# A minibinder against translationally-controlled tumor protein

The surface this binder covers on translationally-controlled tumor protein (from Boreoeutheria) consists mostly of loops, bordered by short stretches of helix. It mixes hydrophobic side chains with acidic ones and exposed backbone, and the 64-residue binder lays two helices across it. Every structure and effect on binding described here comes from computer prediction, with nothing measured in a laboratory.

Target sequence: MIIYRDLISHDEMFSDIYKIREIADGLCLGVEGKMVSRTEGNIDDSLIGGNASAEGPEGEGTESIVVTGVDIVMNHHLQETSFTKEAYKKYIKDYMKSIKGKLEEQRPERVKPFMTGAAEQIKHILANFKNHQFFIGENMNPDGMVALLDYREDGVTPYVIFFKDGLEMEKC

Starting binder: QTLEEQLAKVEAQLARFLRPHERRRRRRAAAGRGDEEADAEGVRKLREFFGATIDELRELIAQQ

Here is the predicted structure of the unmutated complex.
């Protein structure tokens, strides 16, 4: 089993149990998920951060709610965040600098391909900005990778997009 | 979804992110392991992370 961790935060982002495809000429991984609904009996703050139903829980005084969302997001406790287009530009500029610094230390041959490819991918993201939801790792480290949720042409199959150079693989 | 609804969502996300951070800080302080500079930096980073989005949404709302 391979676990993919955020290179910066070390948070578990996903594993090899999903269909993983390279996209953007190998710069990114597209990880296919499915929509799931779960009834949670013991609710804490980490579960509230998922795609919990906007409708209130049934039966005041119970400890259960219906949590609906993408299996990848729920399984790895990814935390939703939001951006305007300009705020995303600011975030991604700093993130690219951080990954560049890591690559300079660990894999210097990847610096130029990453910076060139990321600039192109960011143009694509900005051109289609309104169609994405954004997620970070379980521990909510603001320096970490923000992954993007999108849907296939069928409108119902979710996939999550990660920068490959922002991940470290762990064999378990 | 209105700009006001978007702003409320982002403000709720910031609050949600700050709650676990504040809980850990209090536990460390109670155990005598507090590090005030590190805790303040964590809060500052979270506020900066969300701040650009919050500020822009407030600006857009003011222009309506």
């Amino acid at each position: 089993m391979i676990i993919y961790r955020d290179l910066i935060s070390h948070d578990e982002m996903f594993s090899d149990i999903y269909k993983i495809r390279e996209i953007a000429d190998g710069l990114c991984l597209g990880v296919e998920g499915k929509m799931v609904s779960r009834t949670e009996g013991n609710i804490d703050d980490s579960l509230i951060g998922g795609n919990a139903s906007a409708e209130g829980p049934e039966g005041e005084g119970t400890e259960s709610i219906v949590v609906t969302g993408v299996d990848i997001v729920m399984n790895h406790h990814l935390q939703e965040t939001s951006f305007t287009k300009e705020a995303y530009k600011k975030y991604i500029k700093d993130y690219m600098k951080s990954i560049k610094g890591k690559l300079e230390e660990q894999r210097p041959e990847r610096v130029k391909p990453f910076m060139t490819g990321a600039a192109e991918q960011i143009k694509h993201i900005l051109a289609n900005f309104k169609n994405h939801q954004f997620f970070i790792g379980e521990n909510m480290n603001p320096d970490g990778m923000v992954a993007l949720l999108d849907y296939r042409e069928d409108g119902v199959t979710p996939y999550v997009i990660f920068f490959k150079d922002g991940l470290e693989m762990e064999k378990c | 979804q209105t700009l006001e609804e978007q702003l409320a969502k982002v403000e709720a996300q910031l609050a949600r992110f700050l709650r676990p951070h504040e809980r850990r800080r209090r536990r460390r302080a109670a155990a005598g392991r507090g590090d005030e500079e590190a805790d303040a930096e964590g809060v500052r980073k979270l506020r900066e992370f969300f701040g650009a989005t919050i500020d822009e949404l407030r600006e857009l709302i003011a222009q309506q």

At the start, the binder's first helix supplies mainly polar contacts: Lys9 pairs with target Glu80, Gln13 hydrogen-bonds to target Ser82, and Arg16 to target Gln79. Binder Phe17 and Pro20 rest against target Met140. On the second helix, Phe49 sits among target Thr81, Phe83, Tyr91, Pro142 and Val146.

Each candidate is compared with its parent, the best design up to that point. All changes are made in the binder.

## G42R/A52P

Is G42R/A52P predicted to improve or worsen binding? It improves it, and this candidate becomes the parent.

Both changes lie in the second helix. Gly42 has no lasting contact, whereas Arg42 reaches target Pro142. Ala52 touches target Ala87, and Pro52 keeps that contact while adding Lys90. Proline often disturbs a helix, but its compact ring may suit this spot. Either added contact could account for the gain.

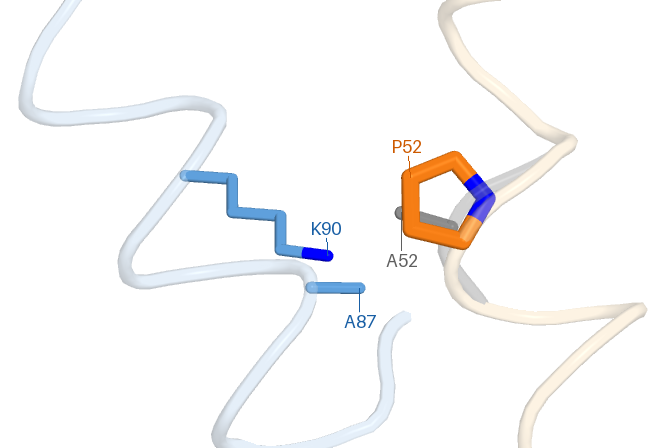
A52P beside target Ala87 and Lys90, with the old side chain in gray, the new one in orange and target residues in blue. Only one of the repeated predictions is pictured each time, with dashes for its possible hydrogen bonds; the text counts only contacts that most of the models share.

## L46M/T53S

Relative to the parent, would L46M/T53S be expected to raise or lower binding? Lower it sharply, so the parent stays.

Binder Met46 touches target Pro142 just as leucine does. Thr53 lies against target Phe83, while Ser53 instead hydrogen-bonds to the backbone of target Thr84. Binder Pro52 also loses target Lys90. The new bond may be poor compensation for removing a methyl group beside an aromatic ring, though the more flexible methionine could share the blame.

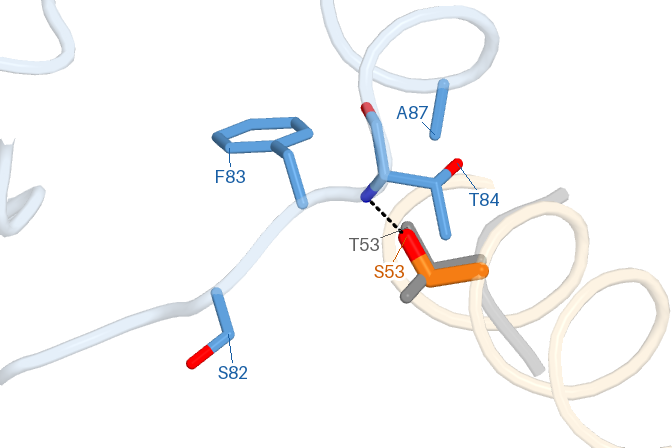
T53S with target Ser82, Phe83, Thr84 and Ala87.

## Q13H/R19K/P52Y

Would swapping the parent for Q13H/R19K/P52Y improve predicted binding? No, it is a major setback, and the swap is not made.

In the parent, Gln13 touches target Thr81 and hydrogen-bonds to both the side chain and backbone of Ser82. Binder Arg19 forms a salt bridge with target Asp45, and Pro52 meets target Ala87 and Lys90. The candidate cannot be placed reliably, so its contacts are unknown. Histidine may miss glutamine's bonding geometry, or tyrosine may be too bulky, but the effects cannot be separated.

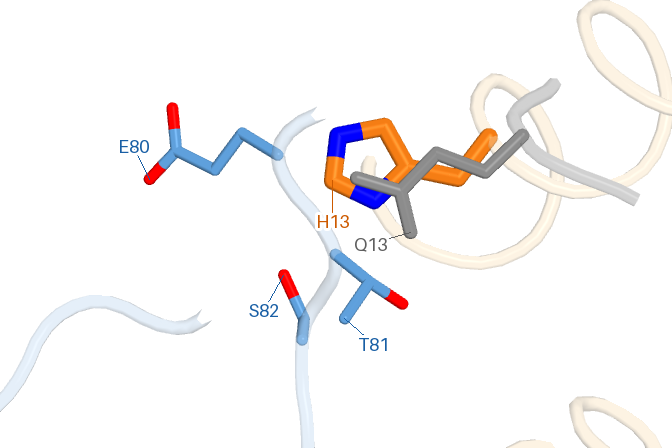
Q13H with target Glu80, Thr81 and Ser82.

## R19Y/P52M

True or false: R19Y/P52M and the parent are predicted to bind about equally? False; the candidate fares much worse and is dropped.

Tyr19 cannot replace arginine's salt bridge with target Asp45 and finds no stable partner. Binder Arg16 loses its own contact with Asp45 too. Met52 keeps target Ala87 and Lys90 and adds Glu86, yet that wider reach does not rescue the candidate. Losing a positive charge beside the aspartate is a plausible cause.

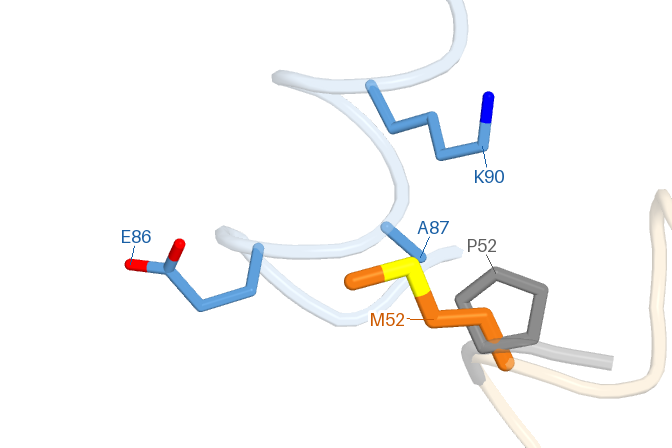
P52M with target Glu86, Ala87 and Lys90.

## K9A/R23Y

Would K9A/R23Y be a gain or a loss for predicted binding? A large loss, leaving the parent in place.

Both changes remove positive charge from the first helix. Lys9 forms a salt bridge with target Glu80, which alanine cannot do, while Arg23 has no consistent contact in this parent. The lysine is therefore the likelier suspect, although the candidate's position on the target is too uncertain to check.

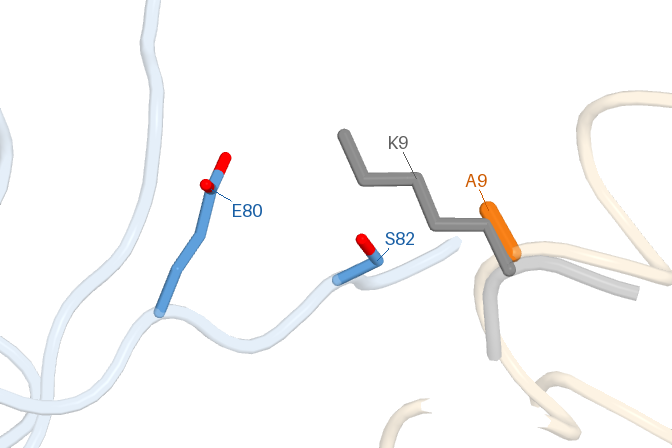
K9A with target Glu80 and Ser82.

## H21Q/F49I

Should we worry that H21Q/F49I might wreck binding? Yes, binding is predicted to worsen greatly, and the candidate is set aside.

His21, in the first helix, holds no regular contact with the target. Phe49, in contrast, fills the hydrophobic site formed by target Thr81, Phe83, Tyr91, Pro142 and Val146. No dependable binding arrangement emerges for the candidate. Isoleucine is also hydrophobic, but it is shorter and branched, and probably cannot fill the space of a flat aromatic ring.

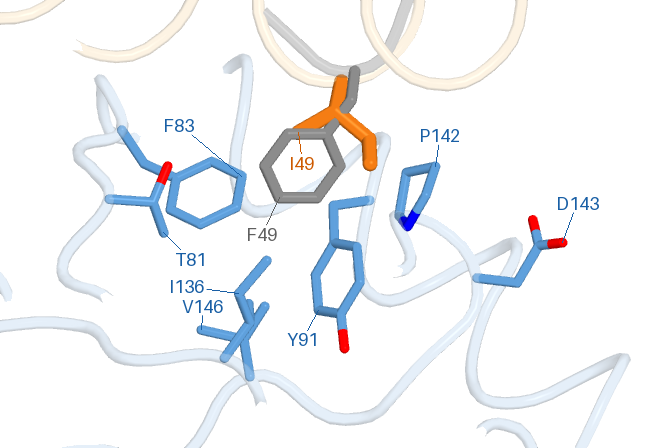
F49I, with the candidate laid onto the parent's pose, among target Thr81, Phe83, Tyr91, Pro142 and Val146.

## F17Y/R19M

Does F17Y/R19M improve or worsen modelled binding? It worsens it, so neither change is kept.

Tyr17 retains phenylalanine's contacts with target Gln79, Ile136 and Met140, and adds hydrogen bonds to the backbone of Gln79 and Glu80. Met19, however, only grazes target Asp45, where arginine makes a salt bridge. As with R19Y, the lost charge may be the problem, though the tyrosine hydroxyl could carry its own cost by being shielded from water.

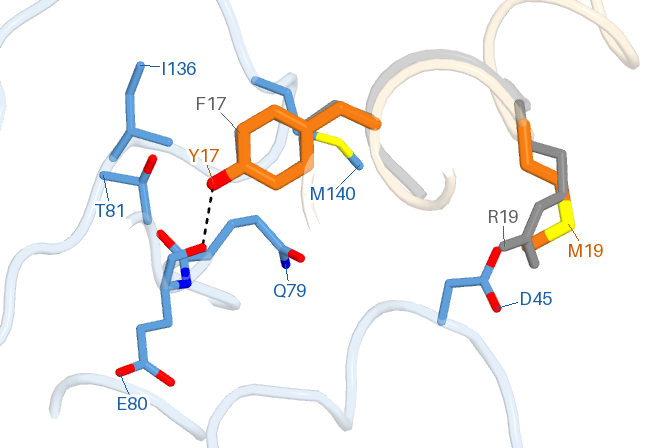
F17Y/R19M with target Asp45, Gln79, Glu80, Ile136 and Met140.

## R16H/R33E

Would R16H/R33E be expected to raise or lower binding? Neither; it likely leaves binding about the same, and the parent is retained.

Like arginine, His16 touches target Asp45 and hydrogen-bonds to Gln79, and it also meets Met140. A shorter polar ring thus seems able to do this job. Binder position 33 lies in the loop between the helices and engages the target with neither charge.

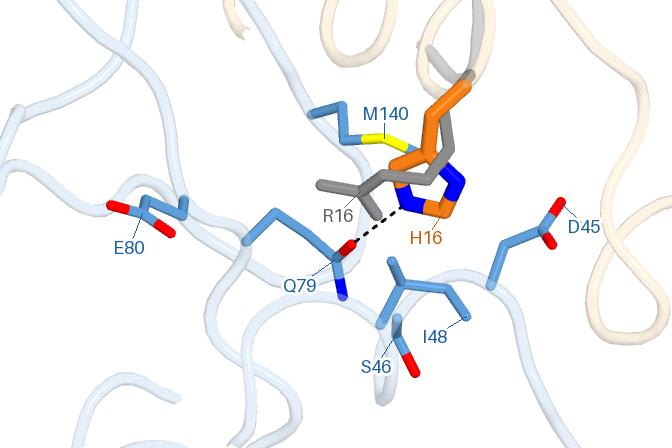
R16H with target Asp45, Gln79 and Met140.

## R33E/R42G/L46I

Would replacing the parent with R33E/R42G/L46I improve predicted binding? Yes, and this candidate is the new parent.

Glu33 again makes no target contact. Returning position 42 to glycine gives up a contact with target Pro142, but binder Ile46 still covers that proline, as leucine did. On the first helix, Pro20 gains target Met140 while Phe17 loses target Gln79. Isoleucine's branching may seat the second helix better, though no change is tested alone. Arg42 appears dispensable, which hints that Pro52 mattered more in the first candidate.

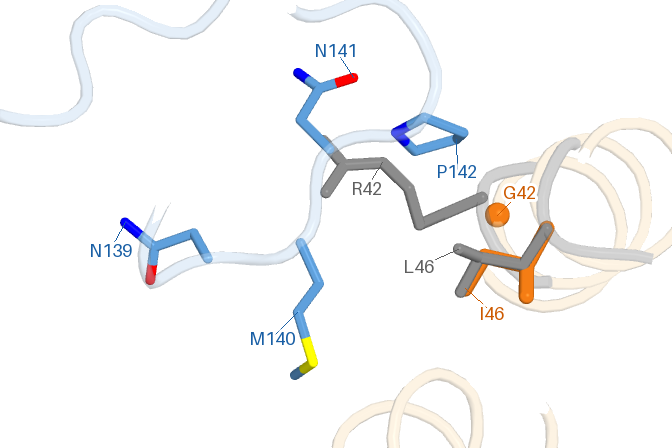
L46I and R42G near target Asn139, Met140, Asn141 and Pro142.

## R19Q/P20E/E56R

True or false: R19Q/P20E/E56R should bind about as well as the parent? False; it is predicted to bind far worse and is rejected.

Gln19 loses the salt bridge with target Asp45. Glu20 still touches target Met140, but puts a charge where proline offered a nonpolar ring. On the second helix, Arg56 stays against target Thr84 without glutamate's hydrogen bond. Each change could plausibly hurt.

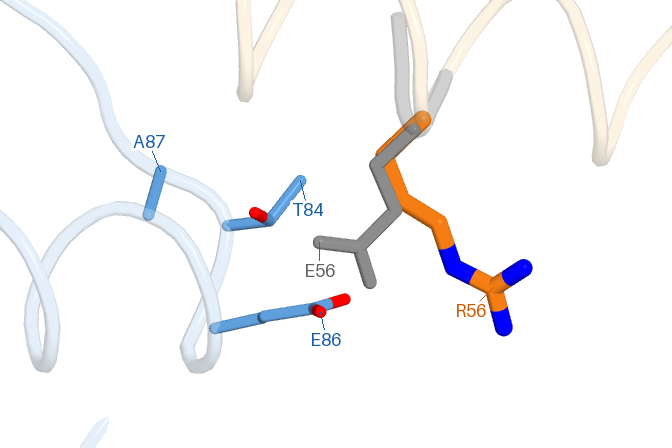
E56R with target Thr84, Glu86 and Ala87.

## R16H/P20A/E56V

Is R16H/P20A/E56V a gain or a loss in computed binding? A heavy loss, and the parent stands.

In the parent, Arg16 touches target Asp45 and hydrogen-bonds to Gln79 and the Glu80 backbone. Binder Pro20 rests on target Met140, and Glu56 bonds to target Thr84. The candidate has no trustworthy placement. Since His16 was tolerated earlier, suspicion falls on alanine's smaller surface and on valine's inability to hydrogen-bond through its side chain.

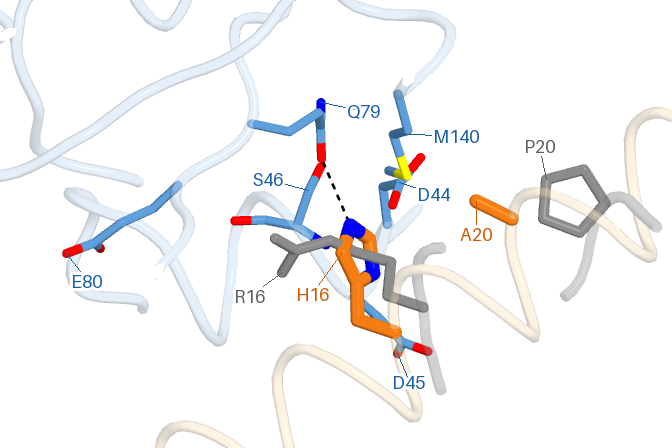
R16H/P20A with target Asp45, Gln79, Glu80 and Met140.

## R16H/A40E

Is there reason to worry that R16H/A40E might wreck binding? No, it is predicted to enhance it, and the candidate takes over as parent.

His16 keeps the hydrogen bond to target Gln79, gives up Asp45 and the Glu80 backbone, and settles against Met140. Binder Arg19 now lies against target Asp45 as well as pairing with its charge, perhaps because histidine leaves more room. Position 40, in the second helix, contacts the target as neither alanine nor glutamate. Still, His16 brought no gain alongside R33E, so it cannot take sole credit.

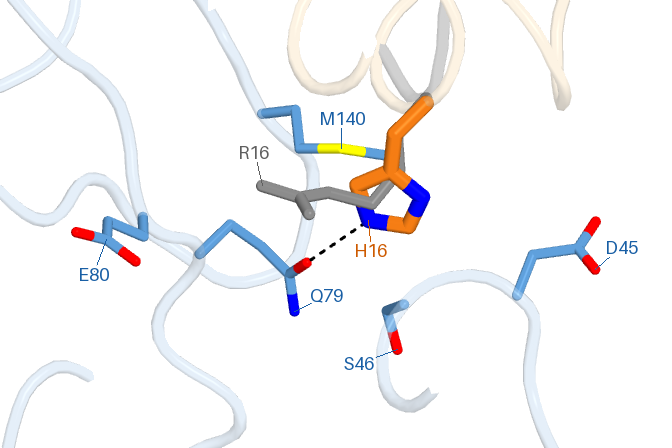
R16H with target Asp45, Ser46, Gln79, Glu80 and Met140.

## R27A/V43L

Is R27A/V43L predicted to improve or worsen binding? It worsens it, and the parent is kept.

Neither position 27 in the first helix nor position 43 in the second has a persistent target contact, before or after. Binder Arg19 loses its close fit against target Asp45. The contacts do not explain how, but an indirect shift within the binder is possible.

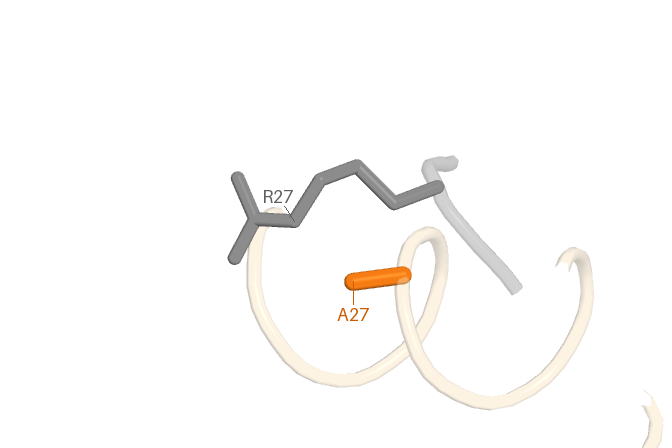
R27A, with no target residue close enough to be drawn.

## G42R/V43L

Compared with the parent, would G42R/V43L be expected to raise or lower binding? Lower it, most likely, so it goes no further.

Unlike glycine, Arg42 hydrogen-bonds to the backbone of target Asn139 and touches Asn141 and Pro142. Leu43, like valine, has no target partner. Binder Phe50 gains contact with target Thr81, but Arg19 loses Asp45, salt bridge included. Gains on the second helix may come at the expense of the first.

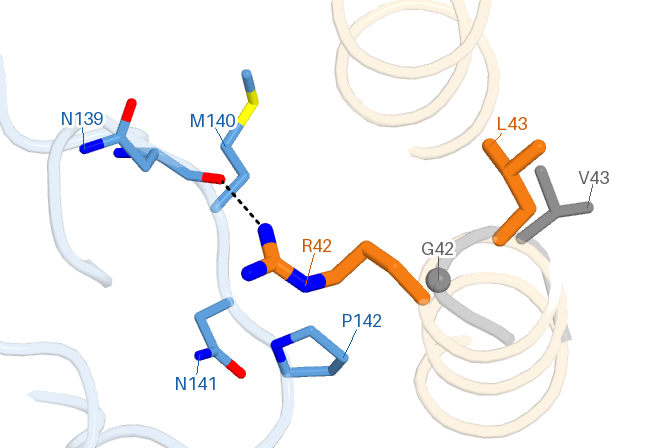
G42R/V43L near target Asn139, Met140, Asn141 and Pro142.

## Q13V/F50Y

Would trading the parent for Q13V/F50Y improve predicted binding? No, it is a severe setback, and the parent remains.

Valine cannot supply Gln13's side-chain hydrogen bonds to target Ser82. Binder Phe50 only brushes target Thr81, and where Tyr50 would sit is unclear because the candidate's placement is unreliable. Both candidates that replace Gln13 fare badly, which suggests its amide matters, although each carries other changes.

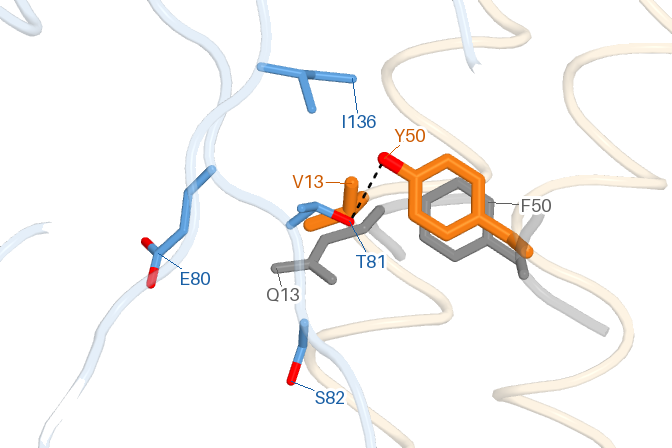
Q13V/F50Y with target Glu80, Thr81, Ser82 and Ile136.

## R27A/G42R

True or false: R27A/G42R and the parent are expected to bind about equally? True, so the parent is not replaced.

Position 27 remains out of contact, and Arg42 adds contacts with target Asn141 and Pro142 to no evident benefit. Each of these changes appeared with V43L in a poorer candidate. Their neutrality together points to Leu43 as the likely liability, perhaps because it alters how the binder's helices fit together.

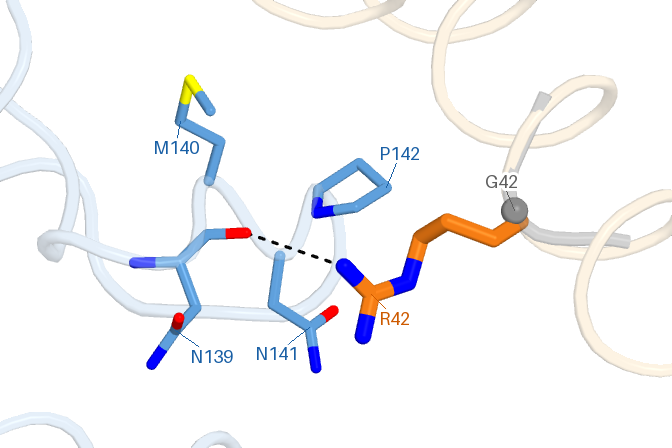
G42R near target Asn139, Met140, Asn141 and Pro142.

## P20I/F50L

Would P20I/F50L be a predicted gain or loss for binding? A loss, so the parent is kept.

Ile20 touches target Met140 as proline does, and Leu50 skims target Thr81 and Ser82, much as phenylalanine skims Thr81. The larger differences are elsewhere. Binder Arg24, Phe49 and Thr53 gain contacts with target Asn139, Ile136 and the Ser82 backbone, respectively. Binder Arg19, Lys45 and Ile46 lose their close fit against target Asp45, Asp143 and Pro142. The binder seems to shift into a less favorable position.

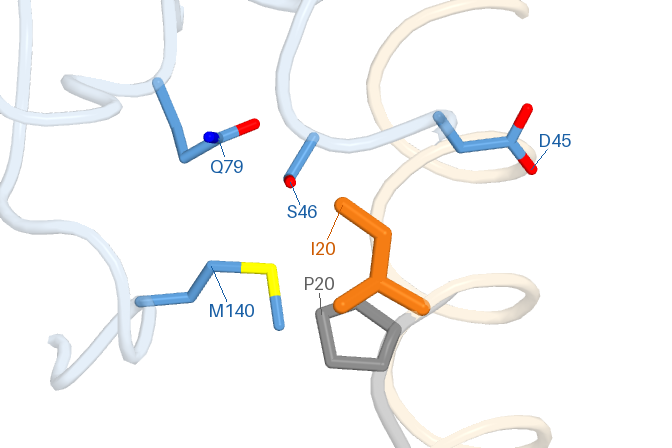
P20I, with the parent laid onto the new pose, near target Asp45, Ser46, Gln79 and Met140.

## The final design

The best design overall is the R16H/A40E candidate, which differs from the start by R16H/R33E/A40E/L46I/A52P. It is predicted to bind far better than the starting binder, and its interface is modelled with confidence.

Final binder: QTLEEQLAKVEAQLAHFLRPHERRRRRRAAAGEGDEEADEEGVRKIREFFGPTIDELRELIAQQ

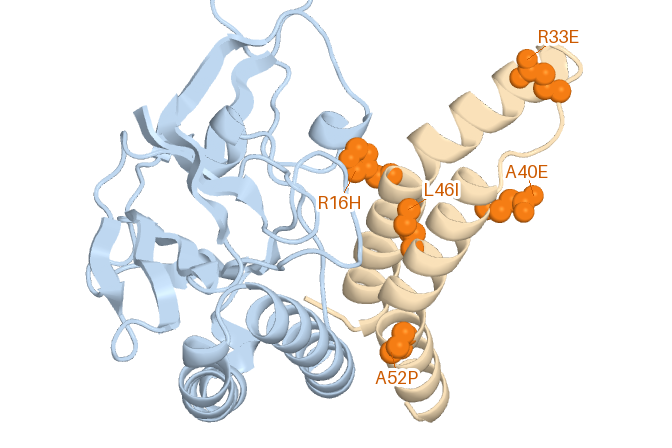
The whole final complex, with the target in pale blue, the binder in pale orange and side chains that differ from the start as orange spheres.

## What this target wants from a binder

Because changes were tested in groups, preferences at single positions are inferences. The predictions favor a hydrophobic center, with the aromatic ring of binder Phe49 against target Phe83, Tyr91 and their neighbors. Around it they favor compact side chains: binder Ile46 on target Pro142, Thr53 on Phe83, and Pro52 on Ala87 and Lys90. Binder Phe17, Pro20 and His16 together cover target Met140.

At the edges, the favored design matches target acids with positive charges: binder Lys9 with Glu80, Arg19 and Arg23 with Asp45, and Lys45 with Asp143. It also supplies hydrogen bonds from binder Gln13 to target Ser82, His16 to Gln79, and Glu56 to Thr84.

The predictions argue against shrinking Phe49, enlarging Val43 or Pro52, and replacing Lys9, Gln13, Arg19, Pro20 or Glu56. Extra contacts, such as those of Arg42 or Tyr17, bring no dependable gain, especially in candidates that lose the salt bridge between binder Arg19 and target Asp45.